# An antibody Fv against an Lrp/AsnC ligand binding domain

The surface covered by this antibody Fv was a patch of helices, strands and loops on an Lrp/AsnC ligand binding domain-containing protein from a Paracoccaceae bacterium. All structures and effects came from comparing computed models, and none was measured.

Target sequence, possibly a single domain: MHCVFVQFRCTPGRTYEVATAIYDREIVSELFSTSGEWDLIAKVYVPDGADIGHYLSENLFDVPGISRTLTTMTFKAF

Starting Fv: VH: EVQLVESGGNLVQPGGSLRLSCEVSGFDFSNKNMSWVRQAPGQGLEWLSIIAGTGLTSYAESVKDRFTISRPDSKNTLYLQMNSLRAEDTGTYFCARFRFGNRPSEDVWGQGTTVTVSS VL: DIQMTQSPSSLSASVGDRVTITCQASQDNSYNLNWYQQKPGKAPKLLIYGASNLHTGVSSKFSGSGSGTHFTLTISSLQPEDIATYYCQQKYILRVSFGGGTKVEIK

Structure prediction before any mutation:
Amino acid sequence: MHCVFVQFRCTPGRTYEVATAIYDREIVSELFSTSGEWDLIAKVYVPDGADIGHYLSENLFDVPGISRTLTTMTFKAF
Amino acid sequence: EVQLVESGGNLVQPGGSLRLSCEVSGFDFSNKNMSWVRQAPGQGLEWLSIIAGTGLTSYAESVKDRFTISRPDSKNTLYLQMNSLRAEDTGTYFCARFRFGNRPSEDVWGQGTTVTVSS
Amino acid sequence: DIQMTQSPSSLSASVGDRVTITCQASQDNSYNLNWYQQKPGKAPKLLIYGASNLHTGVSSKFSGSGSGTHFTLTISSLQPEDIATYYCQQKYILRVSFGGGTKVEIK
């Protein structure tokens, strides 16, 4: 499993609705609301050998109300 | 108070059909992942099926093509339609919502309903 | 699918003993490994979620550990009320797998 972080920008007024839908997909281990440019941040474990972009698109990014995403790859936990 | 109550368990002959119901109260049902689990007498837990809040479904190989999970939009009820029943389908059937991620207190099970498949 | 191998299938221990049950998964998915307790005639109860986190209202005598594919449930001091069957469980993308169970008895 590879750990990635995904930030979401949501349609105004829909952040809690989007958060609930994301969390109910049951592929994000942690989900938080954030201040600033992004509305949500998720910690996601992706299977080894999977195409990360395809995996996230098929399982997460089709939630209505997501306007933008940013995926941050990680290499090592300290 | 969150509650899941199963019903519809009965004695049926092999090859027969049965529909189980799970009445849901105490939480917003429409967007939650819900599962069916069975337990044969004296045996372990066997996951059977899940329906996602999106409406996507998944089945264990042992019941694929014979069982159908459903959740009508206007009801607080989860269903399991069981067709072509076999003796090995005998057991107690639970509906459940399993805990996942950092959400608090989201593991809920019913008390089960008993299905017996015999001649 | 994730295959779950649980051992032992049964054990018998004395009151006050430390008991350890193991679960081996076919793939690393530790963030979704859960432990359940089931008493006869009852629905299962969640003890541990995410391999090591104690579920709300569960006694601290239960603890979970492990990572990768090898996980353990520990009962620090076995008491008569802990007579039950214990199951590990994993979830991954609309799939769920249970271990075969470990029946715990007091001798």

Numbering is sequential along each chain. Binder residues are marked heavy or light, and all others are the target's. Each trial was built on and compared with the reference, the best design so far, which changed only where stated.

## CDR-L3 and the neighbouring loops

Trial 1 made light Ile93Arg in CDR-L3. The starting design had no reliable pose, so the isoleucine's contacts were unknown. The mutation was predicted to impair binding. The variant's placement was also uncertain, leaving no structural explanation.

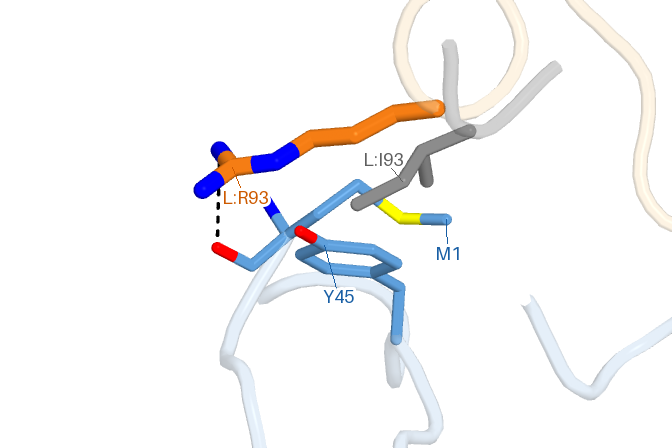
Light Ile93Arg near Met1 and Tyr45, with the old side chain gray, the new one orange and target residues blue. In every panel, a dashed line is a polar contact in that particular model; the discussion ignores those that don't recur across predictions.

Trial 2 combined heavy Asn33Glu, Phe98Tyr, Phe100Tyr and Asn102Gly, again with no known contacts. The set was predicted to be damaging. No dependable pose emerged, and no single mutation could be blamed.

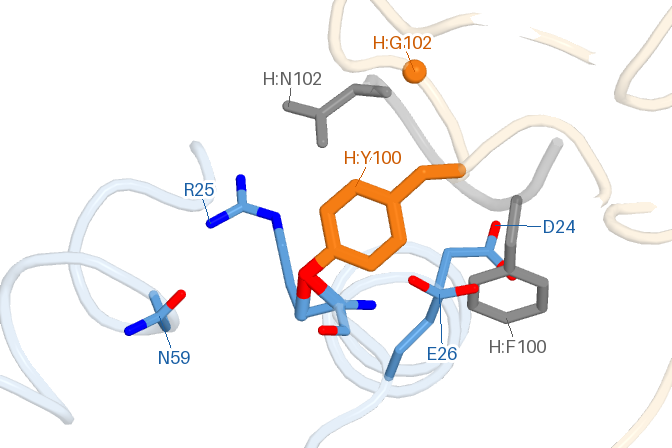
Heavy Phe100Tyr and Asn102Gly with Asp24, Arg25, Glu26 and Asn59, the old binder overlaid on the new pose.

Trial 3 made heavy Leu56Tyr with light Tyr31Ile and Ile93Pro, also at positions of unknown contact. These were predicted to improve binding and became the reference. A pose now emerged: heavy Tyr56 packed against Tyr55 and Asn59, light Pro93 lay against Met1, Ile27 and Tyr45, and light Ile31 grazed Ser29. Proline may have stiffened CDR-L3 against a hydrophobic patch, though the credit belonged to the set.

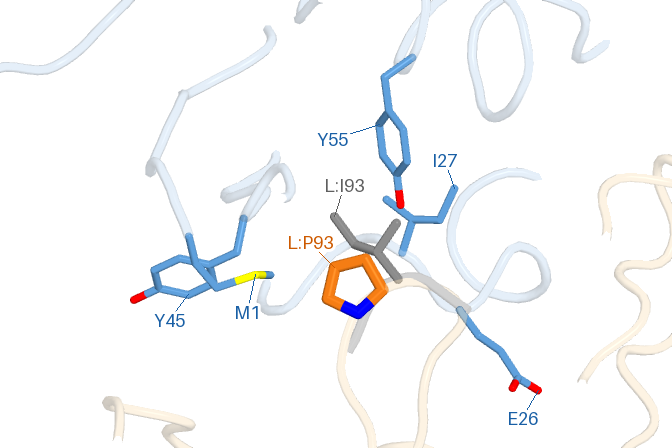
Light Ile93Pro with Met1, Glu26, Ile27, Tyr45 and Tyr55, the old binder overlaid on the new pose.

## The heavy chain along the helices and Glu26

Trial 4 made heavy Tyr56Leu, Phe100Asn, Gly101Arg and Asp107Ala. Heavy Tyr56 had rested on Tyr55 and Asn59, and heavy Phe100 on Tyr23 and Glu26. Heavy Gly101 had brushed Tyr23, while heavy Asp107 had no stable contact. The combination was predicted to be damaging. The pose became uncertain, perhaps because the aromatic packing was gone.

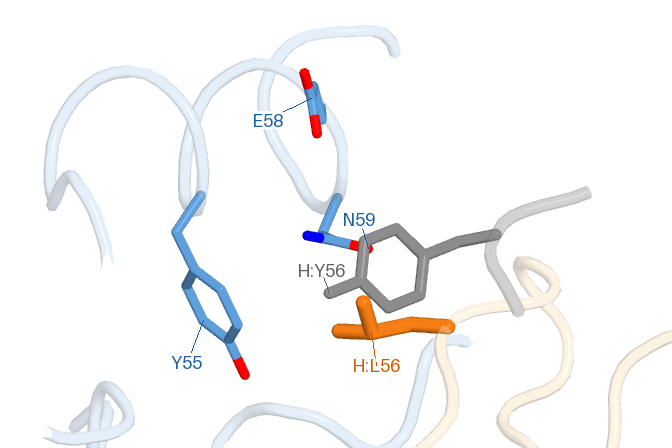
Heavy Tyr56Leu beside Tyr55, Glu58 and Asn59.

Trial 5 tested heavy Asn33Lys alone. The asparagine had packed against Glu26 and hydrogen-bonded to it and to the Arg25 backbone. Lysine was predicted to impair binding severely, and no reliable pose remained. Although its charge complemented Glu26, it probably could not reproduce the short amide's bonding geometry.

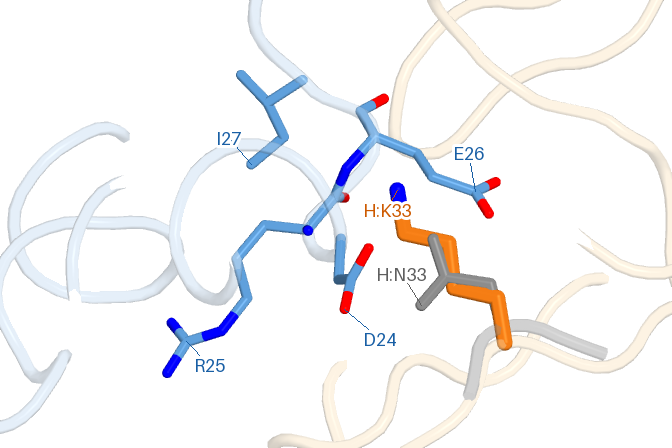
Heavy Asn33Lys overlaid on the earlier pose, with Asp24, Arg25, Glu26 and Ile27.

In trial 6, heavy Tyr56Glu replaced the ring lying against Tyr55 and Asn59. This was predicted to be damaging. The variant could not be placed with confidence. Glutamate likely offered a poorer packing surface and may have been repelled by nearby Glu58.

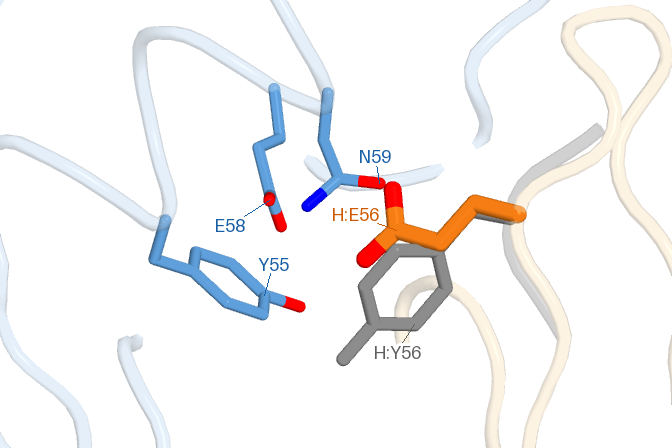
Heavy Tyr56Glu overlaid on the earlier pose, with Tyr55, Glu58 and Asn59.

Trial 7, heavy Arg103Phe, removed an arginine that packed against Tyr23 and formed a salt bridge with Asp24. The swap was predicted to impair binding. Phenylalanine kept the Tyr23 packing but lost the salt bridge, suggesting that charge mattered here beyond bulk.

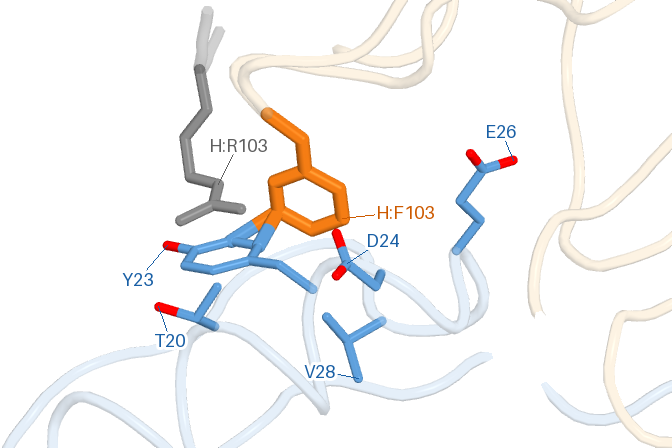
Heavy Arg103Phe among Thr20, Tyr23, Asp24, Glu26 and Val28.

## The CDR3 loops and CDR-H2

Trial 8 joined heavy Arg97Tyr, Gly101Arg and Arg103Gly with light Pro93Glu. Heavy Arg97 had paired with Glu26, heavy Arg103 with Asp24, and heavy Gly101 and Arg103 had touched Tyr23. Light Pro93 had sat against Met1, Ile27 and Tyr45. The set was predicted to be highly damaging and left no trustworthy pose. Losing salt bridges while putting an acid on a hydrophobic patch was a plausible cause.

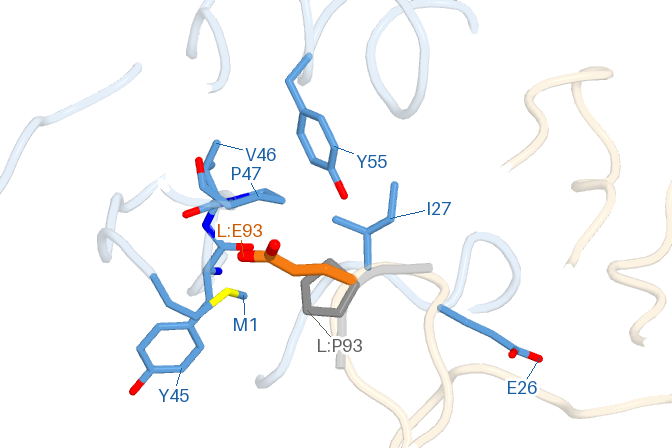
Light Pro93Glu overlaid on the earlier pose, with Met1, Glu26, Ile27, Tyr45, Pro47 and Tyr55.

Trial 9 made heavy Tyr56Phe and Asn102Asp with light Lys91Arg and Tyr92Ser. In order, the old residues had packed against Tyr55 and Asn59, grazed Tyr23, formed a salt bridge with Glu26, and grazed Met1. The mutations were predicted to impair binding greatly. With the pose unresolved, the cause was unclear, though the new aspartate may have suited the acidic surface poorly.

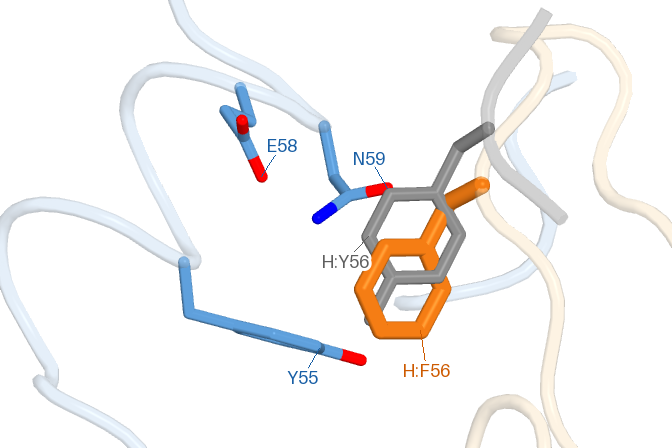
Heavy Tyr56Phe beside Tyr55, Glu58 and Asn59.

Trial 10 combined heavy Tyr56Val and Phe100Leu with light Ser30Lys. Heavy Tyr56 had covered Tyr55 and Asn59, heavy Phe100 had covered Tyr23 and Glu26, and the serine had no persistent partner. This set was predicted to be damaging, and its pose was uncertain. Smaller aliphatic side chains may have been inadequate substitutes for the flat rings.

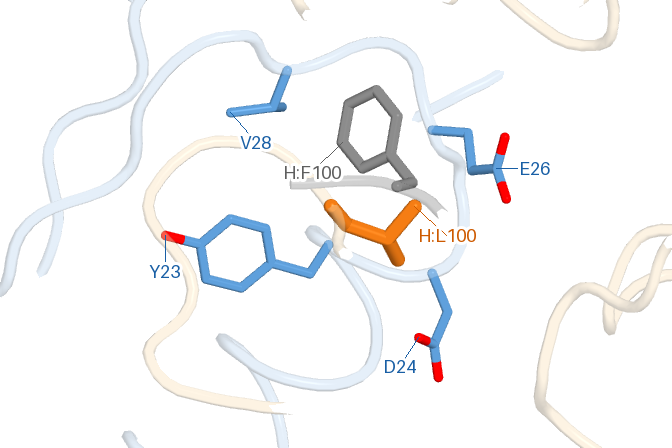
Heavy Phe100Leu with Tyr23, Asp24, Glu26 and Val28.

## CDR-H1 and CDR-H3 around Asp24

Trial 11 made heavy Lys32Arg, where the lysine had only just reached Asp24. The mutation was predicted to be advantageous and was carried into the reference. Arginine formed a salt bridge with Asp24, probably helped by its longer reach and broad guanidinium group.

The pose also shifted. Heavy Phe100 gained packing against Ile27, and heavy Asn102 hydrogen-bonded to Tyr23 and, backbone to backbone, to Ser29. Heavy Asn33 lost its bond to Arg25, heavy Tyr56 left Asn59, and heavy Arg97 parted from Glu26.

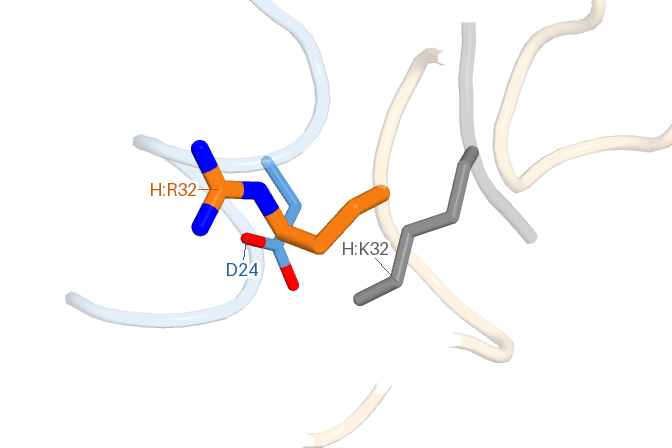
Heavy Lys32Arg beside Asp24.

Trial 12 made heavy Arg32His, Thr54Gln, Gly101Thr and Arg103Leu. Both arginines had formed salt bridges with Asp24, and heavy Arg103 had also packed against Tyr23. Heavy Thr54 had rested on Arg25, and heavy Gly101 had brushed Ser29. The change was predicted to be severely damaging. No reliable pose survived, plausibly because Asp24 had lost its positive partners.

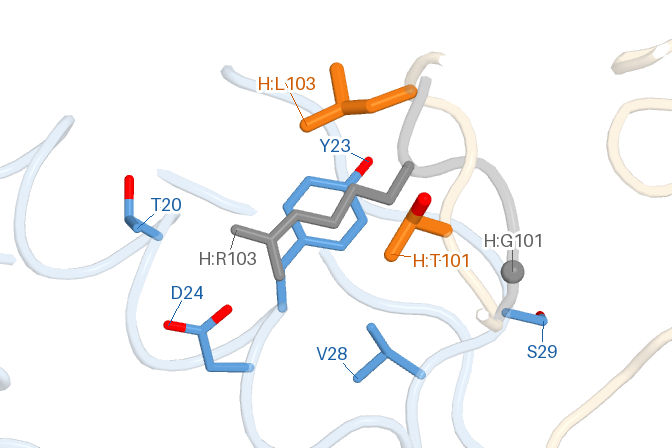
Heavy Arg103Leu and Gly101Thr with Thr20, Tyr23, Asp24, Val28 and Ser29.

## The Glu26 loop and the light-chain edge

Trial 13 combined heavy Phe100Tyr with light Gln27Phe, Tyr92Leu and Leu94Ile. Heavy Phe100 had packed against Glu26 and Ile27, while the light-chain residues had no steady contacts. The set was predicted to improve binding and became the reference.

In a shifted pose, heavy Tyr100 packed against Tyr23 and Glu26 and hydrogen-bonded to the Val28 backbone. Light Phe27 met Tyr45, light Leu92 met Met1 and Tyr45, and light Ile94 met Met1 and Pro47. Heavy Arg32 gained a salt bridge with Glu26, while heavy Asn102 lost its bond to Ser29. The wider hydrophobic contact and the added hydroxyl may both have helped, but neither was isolated, and heavy Phe100Tyr had also been in the unfavorable set of trial 2.

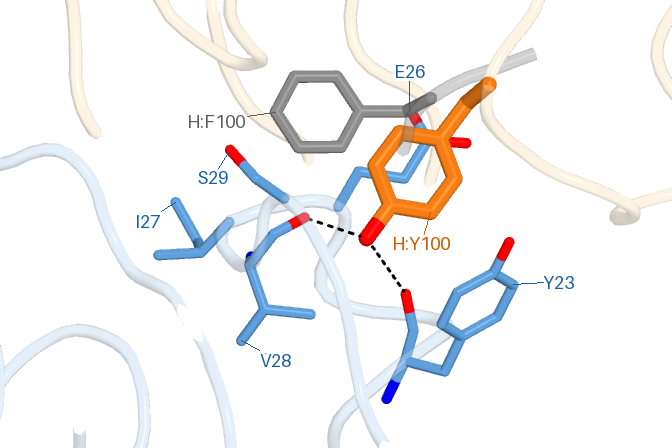
Heavy Phe100Tyr with Tyr23, Glu26, Ile27, Val28 and Ser29.

Trial 14, heavy Tyr100Ile, replaced the ring that touched Tyr23 and Glu26 and bonded to the Val28 backbone. It was predicted to impair binding sharply. Isoleucine kept only the Glu26 packing, and heavy Arg32 lost its hold on Glu26. A branched side chain without a hydroxyl apparently could not span this site.

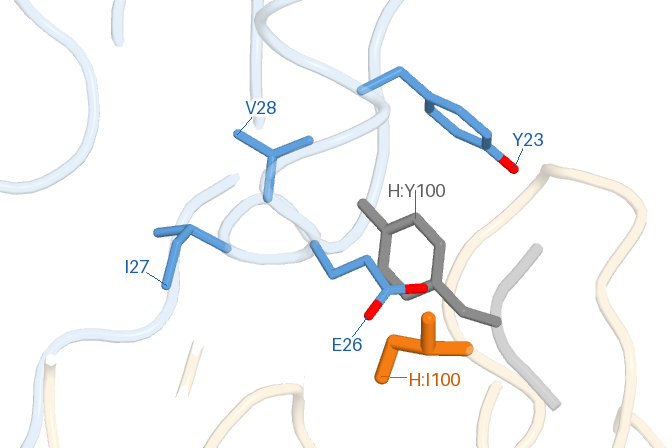
Heavy Tyr100Ile with Tyr23, Glu26, Ile27 and Val28.

Trial 15 made light Asn32Gly at a position with no stable target contact. This was predicted to be tolerated, with essentially no change, and was not kept. Glycine made no steady contact either. Elsewhere, heavy Arg97 replaced heavy Arg32 as a partner of Glu26, heavy Tyr100 traded Tyr23 for Ser29, and heavy Arg103 bonded to the Tyr23 backbone. These exchanges may have balanced out.

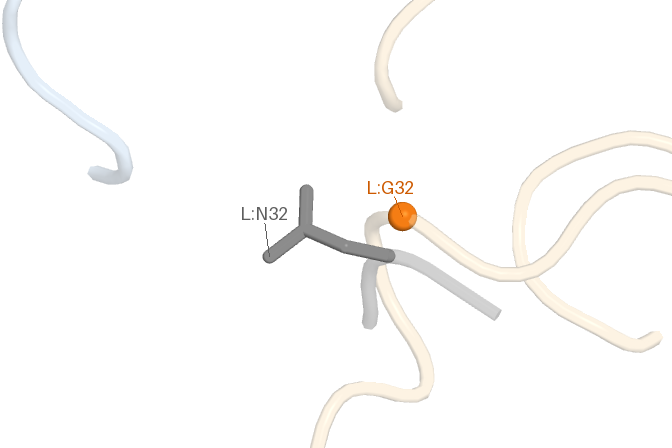
Light Asn32Gly, with no target residue close enough to be drawn.

Trial 16 revisited heavy Asn33Lys. The asparagine now packed against Glu26, bonded to that residue's backbone, and also bonded to it through its own backbone. Lysine was again predicted to be highly damaging. It kept these contacts except the bond from its own backbone. Heavy Tyr100 slid from Tyr23 toward Val28 and Ser29, heavy Tyr56 left Pro47, and light Ile94 left Met1. The longer side chain probably disturbed the surrounding fit.

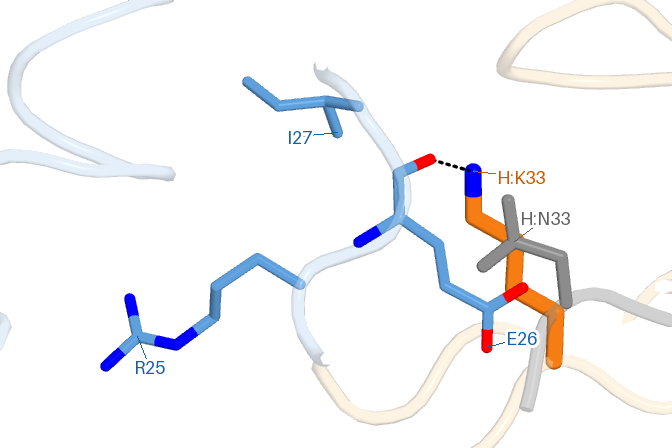
Heavy Asn33Lys beside Arg25, Glu26 and Ile27.

Trial 17 made heavy Asn33Tyr, Tyr56Leu, Tyr100Val and Asn102Trp. In order, the old residues had held Glu26; packed against Pro47 and Tyr55; contacted Tyr23, Glu26 and Val28; and bonded to Tyr23 through the backbone. Together the mutations were predicted to impair binding.

The Fv adopted a different pose. Heavy Tyr33 kept the Glu26 contacts and added a bond to the Val28 backbone, and heavy Leu56 moved to Met1 and Tyr45. Heavy Val100 packed against Asp24 and Glu26, while heavy Trp102 merely skimmed Thr20 and Asp24. The lost Tyr23 contacts may have outweighed the new ones.

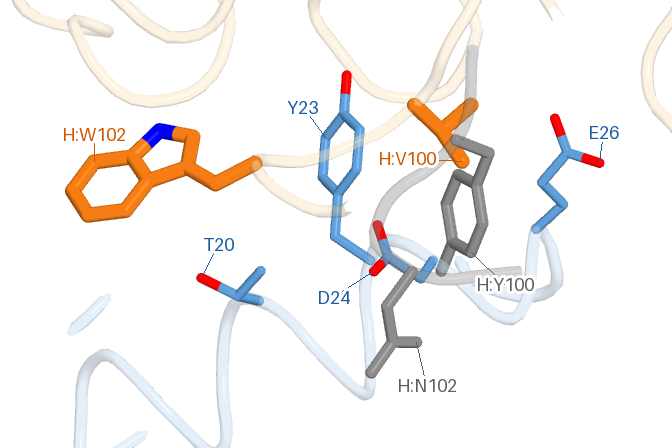
Heavy Tyr100Val and Asn102Trp with Thr20, Tyr23, Asp24 and Glu26, the old binder overlaid on the new pose.

## The whole interface

The best design came from trial 13. It carried heavy Lys32Arg, Leu56Tyr and Phe100Tyr with light Gln27Phe, Tyr31Ile, Tyr92Leu, Ile93Pro and Leu94Ile. It was predicted to bind far better than the start, with moderate confidence in the modelled interface.

Final Fv: VH: EVQLVESGGNLVQPGGSLRLSCEVSGFDFSNRNMSWVRQAPGQGLEWLSIIAGTGYTSYAESVKDRFTISRPDSKNTLYLQMNSLRAEDTGTYFCARFRYGNRPSEDVWGQGTTVTVSS VL: DIQMTQSPSSLSASVGDRVTITCQASFDNSINLNWYQQKPGKAPKLLIYGASNLHTGVSSKFSGSGSGTHFTLTISSLQPEDIATYYCQQKLPIRVSFGGGTKVEIK

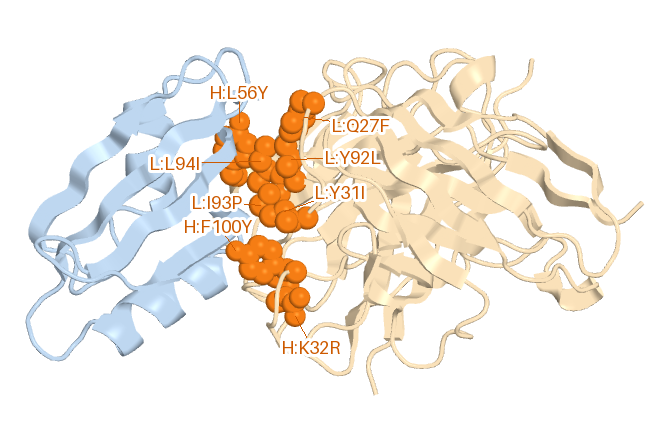
The final complex, with the target pale blue, the binder pale orange and side chains that differ from the start as orange spheres.

The predictions favored arginines at heavy 32 and 103 facing acidic Asp24 and Glu26, and a compact asparagine at heavy 33 bonding to Glu26. They favored tyrosine at heavy 100, reaching Tyr23 and the Val28 backbone, and at heavy 56, against Tyr55 and Pro47. On the light chain, they favored nonpolar residues at 27 and 92–94 over Met1, Ile27, Tyr45 and Pro47, although that evidence came only from combined mutations.

The substitutions to avoid, by these predictions, were lysine at heavy 33, glutamate at heavy 56, an aliphatic residue at heavy 100, a neutral one at heavy 103 and a charged one at light 93. Positive charge appeared to suit this target where it could reach an acid without displacing close hydrogen bonds or packing.